Sequence changes in a nanobody designed against antibiotic biosynthesis monooxygenase

The target was an antibiotic biosynthesis monooxygenase from Rhodobacterales.

Target sequence: MQLLIQNTTNDPEAWKNVFETDREAQAAAGLSLLQMWHAEGDPNAIWLLFEVSDRDRAQAWVDSPQSALHATRAGIIDSAVHFLQIA

Starting nanobody sequence: EVQLVESGGGLVQPGGSLRLSCAASGRTSRIFFMAWYRQAPGKGRELVAGIDSGGTTIYADSVKGRFTISRDNAKNTLYLQMNSLRPEDTAVYYCVAATKEIDPLNPGSSRISYYWGQGTLVTVSS

Backbone model:
């Protein structure tokens, strides 16, 4: 199971700093970062791919007030969230 | 799609109280989280308090016991009751709302959007 997230931020430097503070919470939710990108020519559009070891804990993390807090500190204005299975 | 308008800021003496309000309008049925942030001059934004749709609250340590966040779902209005105000509480206070849209055809897919108000100034000064 994998989780693909596309974040749009208005402050990519704040996003970078806040993302590092969230690593322990990601691990507790069974998330392991596989890849991080930004869109070609657009550092405000950030893509994240996670390995998911626990589908329910990952959903709880996506929905948590703590994740919403980290997102607002990171300048995130929009996130697209996709839980994916290997085809 | 969601608009937030803060009110209730002003000038108050130390030890005083203020109540902030944030009126939400637009597509408010998808709001799952609301919060107050503040930004003092020359400093970064910091969380003050948050509340989820189930009524679970979180507070910054610096405001616990003095501030109370609440929400009136019928009026789509978020409140912050601020008691025992200190000069350190001087800041612009911002209302934030998070919405979640689940794709009805693909429940593993969702979109989360964050909306900010314009801010309301609170000045605590003798």
């Amino acid at each position: 199971m994998q989780l693909l997230i596309q974040n749009t931020t208005n402050d990519p430097e704040a996003w970078k700093n806040v993302f590092e503070t969230d690593r322990e919470a990601q691990a507790a939710a069974g998330l392991s970062l596989l890849q991080m990108w930004h869109a070609e020519g657009d550092p405000n559009a950030i893509w994240l791919l996670f390995e998911v070891s626990d589908r329910d804990r990952a959903q709880a993390w996506v929905d948590s007030p703590q994740s919403a807090l980290h997102a607002t500190r990171a300048g995130i204005i929009d996130s697209a969230v996709h839980f994916l299975q290997i085809a | 799609e969601v608009q937030l308008v803060e009110s209730g800021g002003g000038l108050v003496q130390p030890g005083g109280s203020l109540r902030l309000s944030c009126a939400a309008s637009g597509r408010t049925s998808r709001i799952f989280f609301m919060a107050w942030y503040r930004q003092a001059p020359g400093k970064g934004r910091e969380l003050v308090a948050g509340i989820d749709s189930g009524g679970t609250t979180i507070y910054a340590d610096s405001v616990k016991g003095r501030f109370t966040i609440s929400r009136d779902n019928a009026k789509n209005t978020l409140y912050l009751q601020m008691n025992s105000l200190r000069p350190e509480d001087t800041a612009v206070y911002y209302c934030v709302a998070a919405t979640k849209e689940i794709d009805p055809l693909n429940p593993g897919s969702s979109r989360i959007s964050y909306y900010w108000g314009q801010g309301t100034l609170v000045t605590v000064s003798s």

All the structures here were computed, and the effect of each mutation was judged from those predictions rather than measured.

The first variant carried E101D in the nanobody's CDR3 (numbered sequentially along the chain), and it ranked about level with the starting design. Neither glutamate nor the shorter aspartate made lasting contact with the target, so there was probably little to gain or lose. The starting design remained the parent sequence.

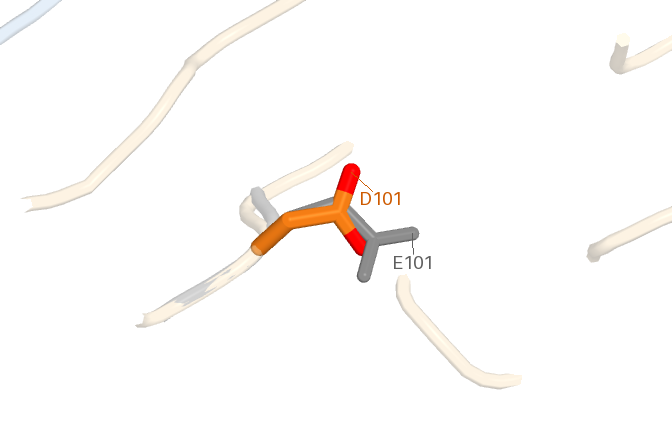
The E101D site, with the old side chain in gray and the new one in orange; target residues, blue in other close-ups, are too distant to appear. In every panel, a dashed line is a polar contact in that particular model; the text counts only contacts that most of the models share.

With F33K in CDR1, the design came out far behind in the prediction. The nanobody's Phe33 had rested against Pro65 and Ala68 on a target helix. Lysine shifted toward the target's Asp63 and Ser64 and formed a hydrogen bond to the Asp63 backbone. That bond was apparently poor compensation for taking an aromatic ring off a nonpolar surface, and Phe33 stayed.

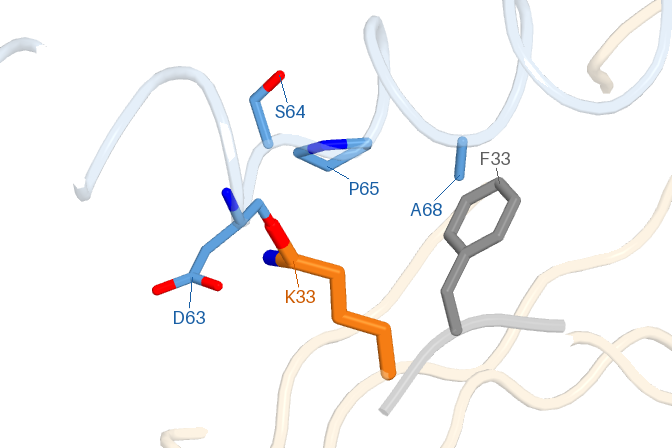
F33K with target residues Asp63, Ser64, Pro65 and Ala68.

Next came F32Y in CDR1 together with S109N in CDR3, which left the ranking essentially unchanged. Residue 32 only grazed the target with either ring. Asn109 kept the serine's hydrogen bond to the target's His82 but lost the close packing there, while the nanobody's Phe33 gained contact with Leu69 on the helix. Neither mutation was kept.

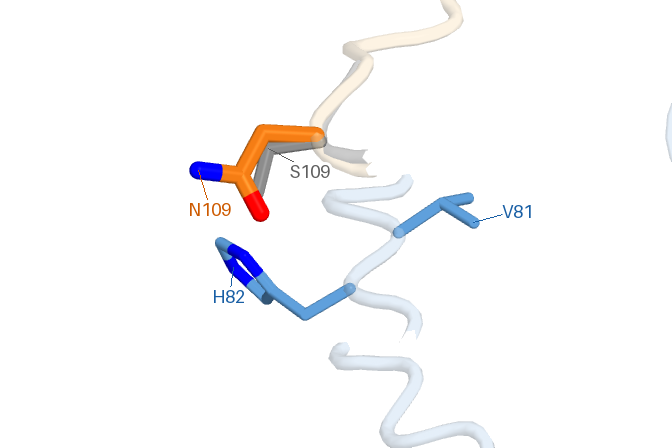
S109N beside the target's Val81 and His82.

Pairing S29D in CDR1 with T56S in CDR2 made no appreciable difference to the prediction. Neither position engaged the target consistently, before or after, so the added charge and the missing methyl group presumably had nothing to act on. The parent sequence stood.

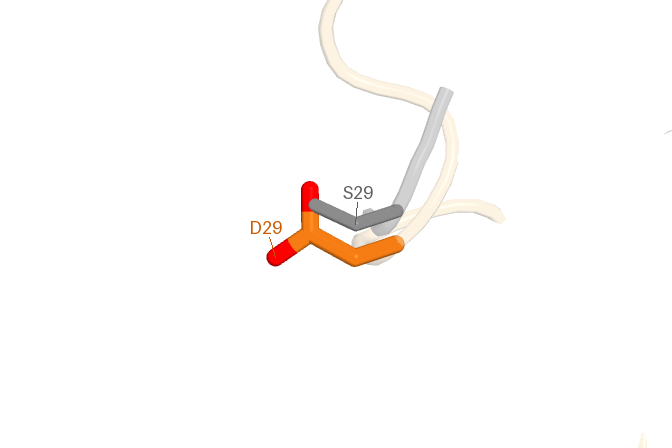
The S29D site, with no target residue near enough to be drawn.

The CDR2 mutation D52G was predicted to stabilize the complex. Asp52 had no regular partner on the target, and glycine merely brushed the target's Pro65, but other nanobody residues adjusted. Phe32 now met Ala68 on the helix, Phe33 reached Leu69, and framework Tyr37 traded its packing with Leu69 for a hydrogen bond to the backbone of the target's Arg73. Removing a charged side chain beside this nonpolar patch may have let the aromatic residues settle more comfortably. This variant became the parent sequence.

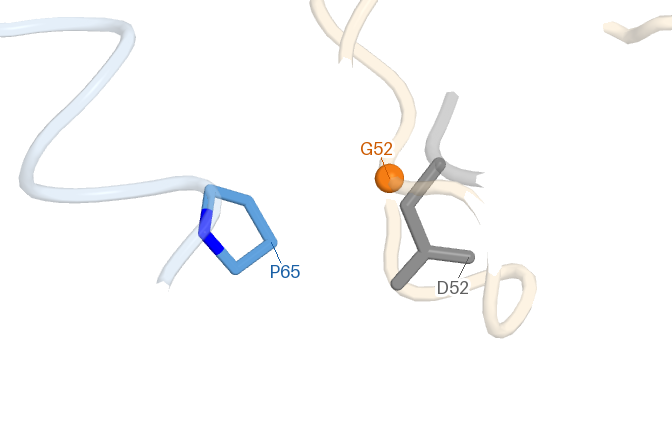
D52G next to the target's Pro65.

On that background, R111S in CDR3 ranked about the same. Arg111 had lain against the target's Asp78 and formed a salt bridge with it, whereas serine only skimmed Ser79 and Ala80 on the same strand. The salt bridge seemed to contribute little, as often happens when water competes for the charges. The mutation was not carried forward.

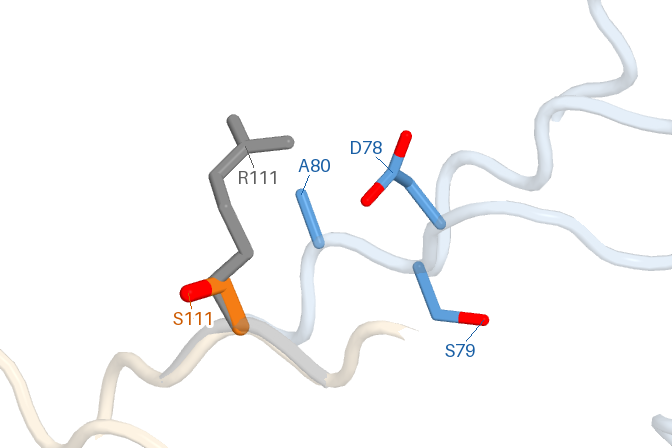
R111S with Asp78, Ser79 and Ala80 of the target.

A variant combining S113R and Y114I in CDR3 came out ahead in the prediction. Arg113 replaced the serine's hydrogen bond to the target's Asp78 with a salt bridge. Ile114 gave up the tyrosine's packing with the target's Ala68 and Ile77, but still sat against Ala71, Thr72 and Ile76 and kept the main-chain hydrogen bond to Ile77. The nanobody's Arg111 also lost its packing with Asp78. The gain could have come from the new charge pair, from a compact branched side chain fitting between helix and strand, or from both. Both mutations entered the parent sequence.

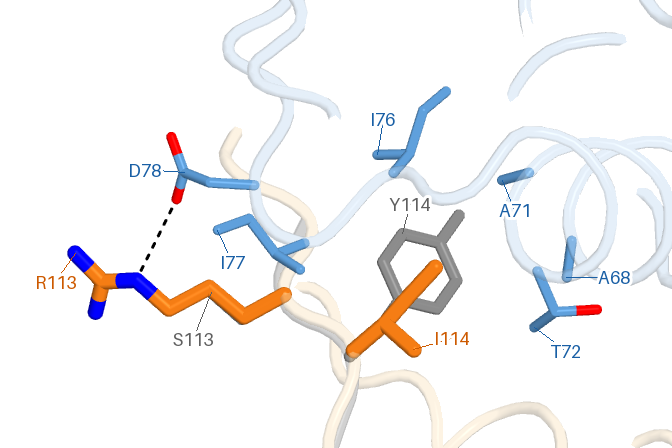
S113R and Y114I among target residues Ala68, Ala71, Thr72, Ile76, Ile77 and Asp78.

V96L, at the base of CDR3, was predicted to destabilize the complex severely. Leucine touched the target's Thr72 just as valine had, but its neighbors changed. The nanobody's Tyr37 lost its hydrogen bond to the Arg73 backbone, and Ile114 lost the target's Ala71 and Ile76 while picking up Ile77. One extra carbon was probably enough to crowd this spot and disturb the surrounding fit. Valine was retained.

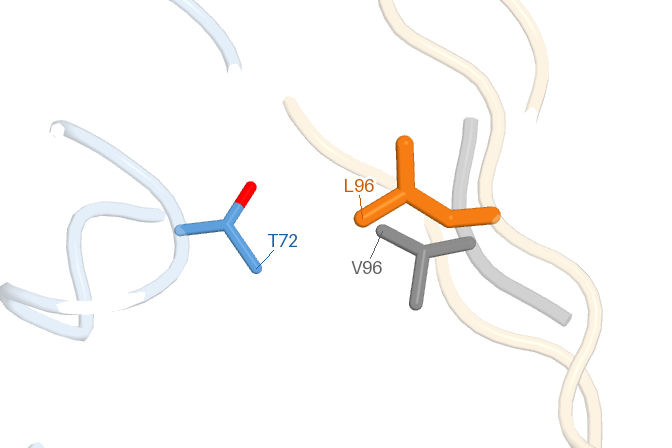
V96L against the target's Thr72.

Further along CDR3, I112H ranked far lower than the parent sequence. The main-chain hydrogen bond from residue 112 to the target's Ser79 survived. Histidine even added contact with the target's Val62, and the nanobody's Lys100 gained packing with Asp63. Elsewhere, however, the nanobody's Tyr37, Val96 and Ile114 lost their respective contacts with Arg73, Thr72 and Ile76. Accommodating a bulkier, more polar ring may have pried that region away, and the variant was dropped.

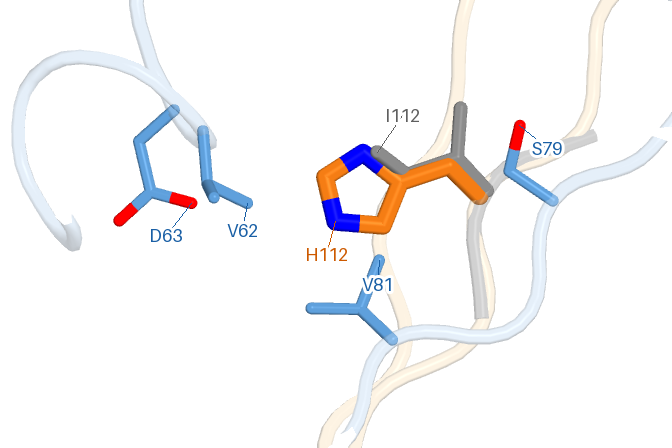
I112H with the target's Val62, Asp63, Ser79 and Val81.

Back in CDR2, I58W was expected to enhance affinity. In the parent sequence, Ile58 reached only the target's Leu69, while tryptophan spread across Pro65, Gln66 and Leu69. Other nanobody residues gained partners too, with Phe32 meeting Pro65, Phe33 meeting Thr72 and Ile114 meeting Ile77. The broad indole ring likely covered the exposed face of the helix more completely and helped seat the rest of the interface. Trp58 joined the parent sequence.

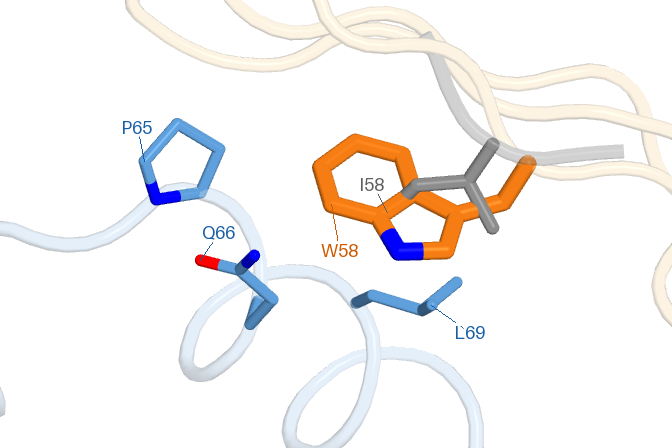
I58W alongside Pro65, Gln66 and Leu69 of the target.

The double mutation W58E and I114F fell far behind in the prediction. Glu58 made only glancing contact with the target's Gln66 and Leu69, and the nanobody's Phe32 and Phe33 lost their recent contacts with Pro65 and Thr72. Phe114 kept the isoleucine's partners and added the target's Ala68, while the nanobody's Arg111 settled against Asp78 and Ala80. Replacing the indole with a charged group looked like the more probable cause, although neither mutation was tested alone. Both were discarded.

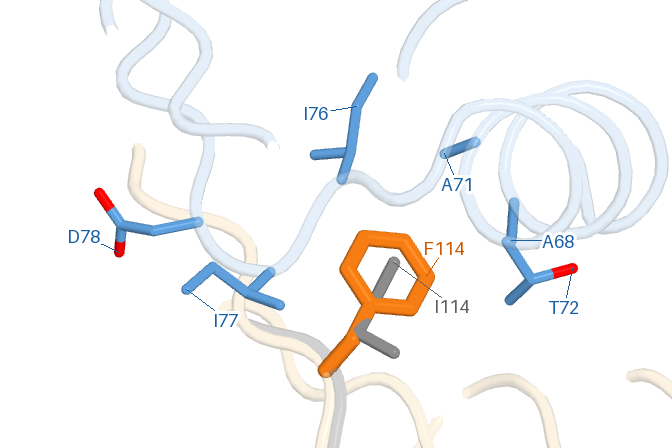
I114F among the target's Ala68, Ala71, Thr72, Ile76, Ile77 and Asp78.

R113N in CDR3 ranked on a par with the parent sequence. Asparagine lost the salt bridge to the target's Asp78 and stayed at the fringe of that residue and Ile77. The nanobody's Ile114 also lost its packing with Ile77, and Phe32 gained the target's Ser64. The salt bridge thus appeared dispensable here, which hinted, without proving it, that Y114I had mattered more in the earlier pair. Arg113 stayed in place.

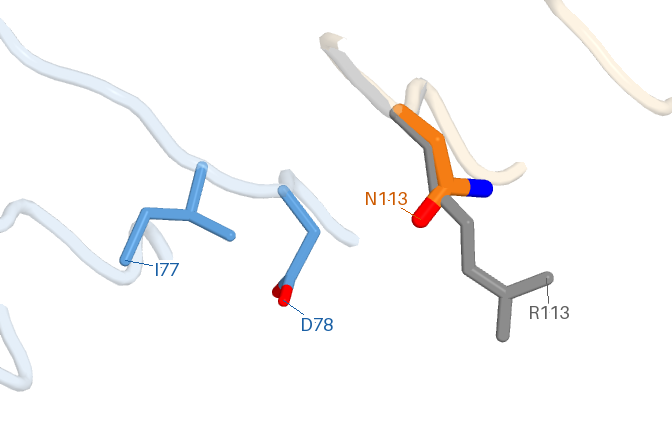
R113N near target residues Ile77 and Asp78.

Introducing S53A in CDR2 along with I112V in CDR3 was predicted to be roughly neutral. Ala53 lost the serine's faint contact with the target's Pro65, and Val112 preserved the main-chain hydrogen bond to Ser79. Set beside the histidine result, this suggested that position 112 suited a compact, beta-branched side chain, the kind that favors strand geometry. The parent sequence was left as it was.

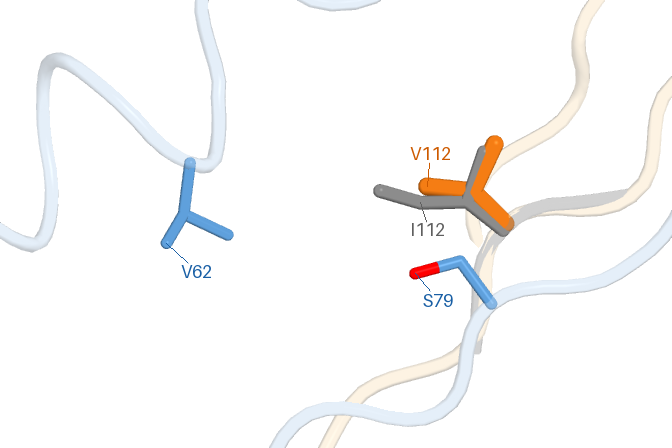
I112V with the target's Val62 and Ser79.

The single mutation W58K in CDR2 was expected to reduce affinity. Lysine still lay against the target's Leu69 but no longer covered Pro65 or Gln66, and it brought a positive charge close to the target's Arg73. The nanobody's Phe32 lost Pro65 as well. Reduced coverage of the helix and charge repulsion could both have contributed, and tryptophan was kept.

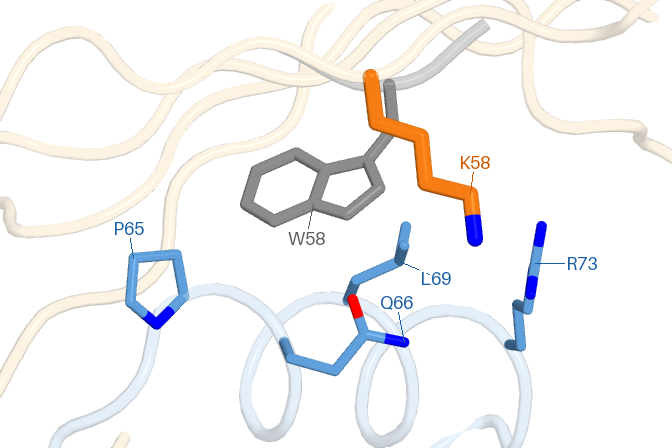
W58K with target residues Pro65, Gln66, Leu69 and Arg73.

In CDR1, F33L came out about even in the prediction. Leucine maintained contact with the target's Pro65, Ala68 and Leu69, though it fell short of Thr72, and the neighboring Phe32 picked up the target's Ser64. Given how poorly lysine had fared on an earlier background, position 33 seemed to need hydrophobic character more than an aromatic ring as such. The parent sequence kept phenylalanine.

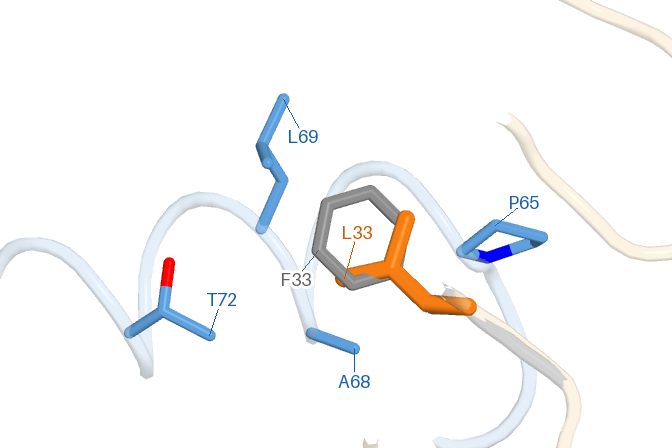
F33L beside Pro65, Ala68, Leu69 and Thr72 of the target.

R111S was tried again, now with Trp58, Arg113 and Ile114 present, and the ranking hardly moved. Serine once more exchanged the salt bridge to the target's Asp78 for slight contact with Ser79 and Ala80, and the nanobody's Ile114 lost its packing with Ile77. The same outcome on two backgrounds strengthened the inference that this arginine added little. The mutation was not adopted.

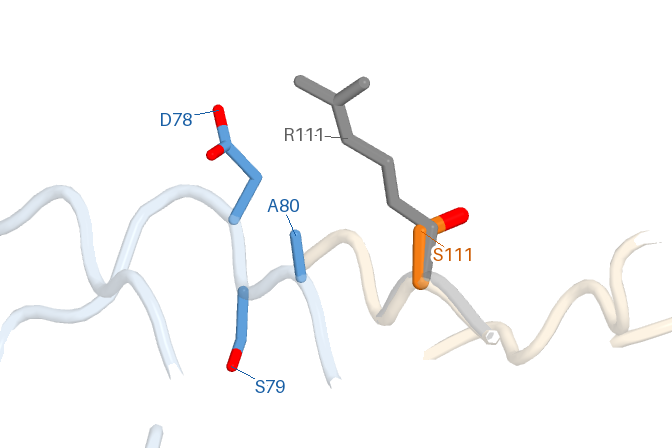
R111S alongside the target's Asp78, Ser79 and Ala80.

The best design overall therefore carried D52G, I58W, S113R and Y114I. It ranked far higher than the starting nanobody, and its interface was predicted with confidence.

Final nanobody sequence: EVQLVESGGGLVQPGGSLRLSCAASGRTSRIFFMAWYRQAPGKGRELVAGIGSGGTTWYADSVKGRFTISRDNAKNTLYLQMNSLRPEDTAVYYCVAATKEIDPLNPGSSRIRIYWGQGTLVTVSS

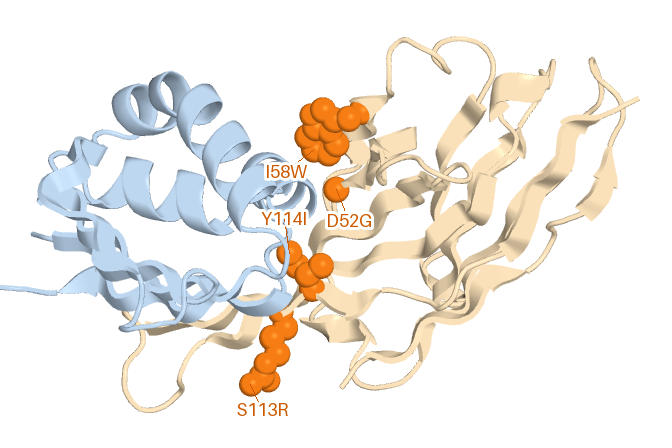
The whole final complex, with the target in pale blue, the nanobody in pale orange and the side chains that differ from the start as orange spheres.

Taken together, the predictions favored a binder that covered the target's helix from Pro65 to Thr72 with hydrophobic side chains. That meant a broad tryptophan at binder position 58 and phenylalanine or leucine at 33, supported by Phe32, Leu47 and the hydrogen bonds of Tyr37. Nearby, glycine was preferred to aspartate at 52, and valine was strongly preferred to leucine at 96.

They also favored a CDR3 running along the target's strand, with the backbones of binder residues 108, 110, 112 and 114 bonded to Phe83, Val81, Ser79 and Ile77. Isoleucine or valine suited position 112, and isoleucine at 114, introduced together with Arg113, bridged the nonpolar surfaces of helix and strand. Either arginine facing the target's Asp78 could be replaced individually at little predicted cost, while the binder's Lys100, paired with Asp63, was never mutated. The changes to avoid, according to the predictions, were lysine at 33 or 58, probably glutamate at 58, and bulkier side chains at 96 or 112.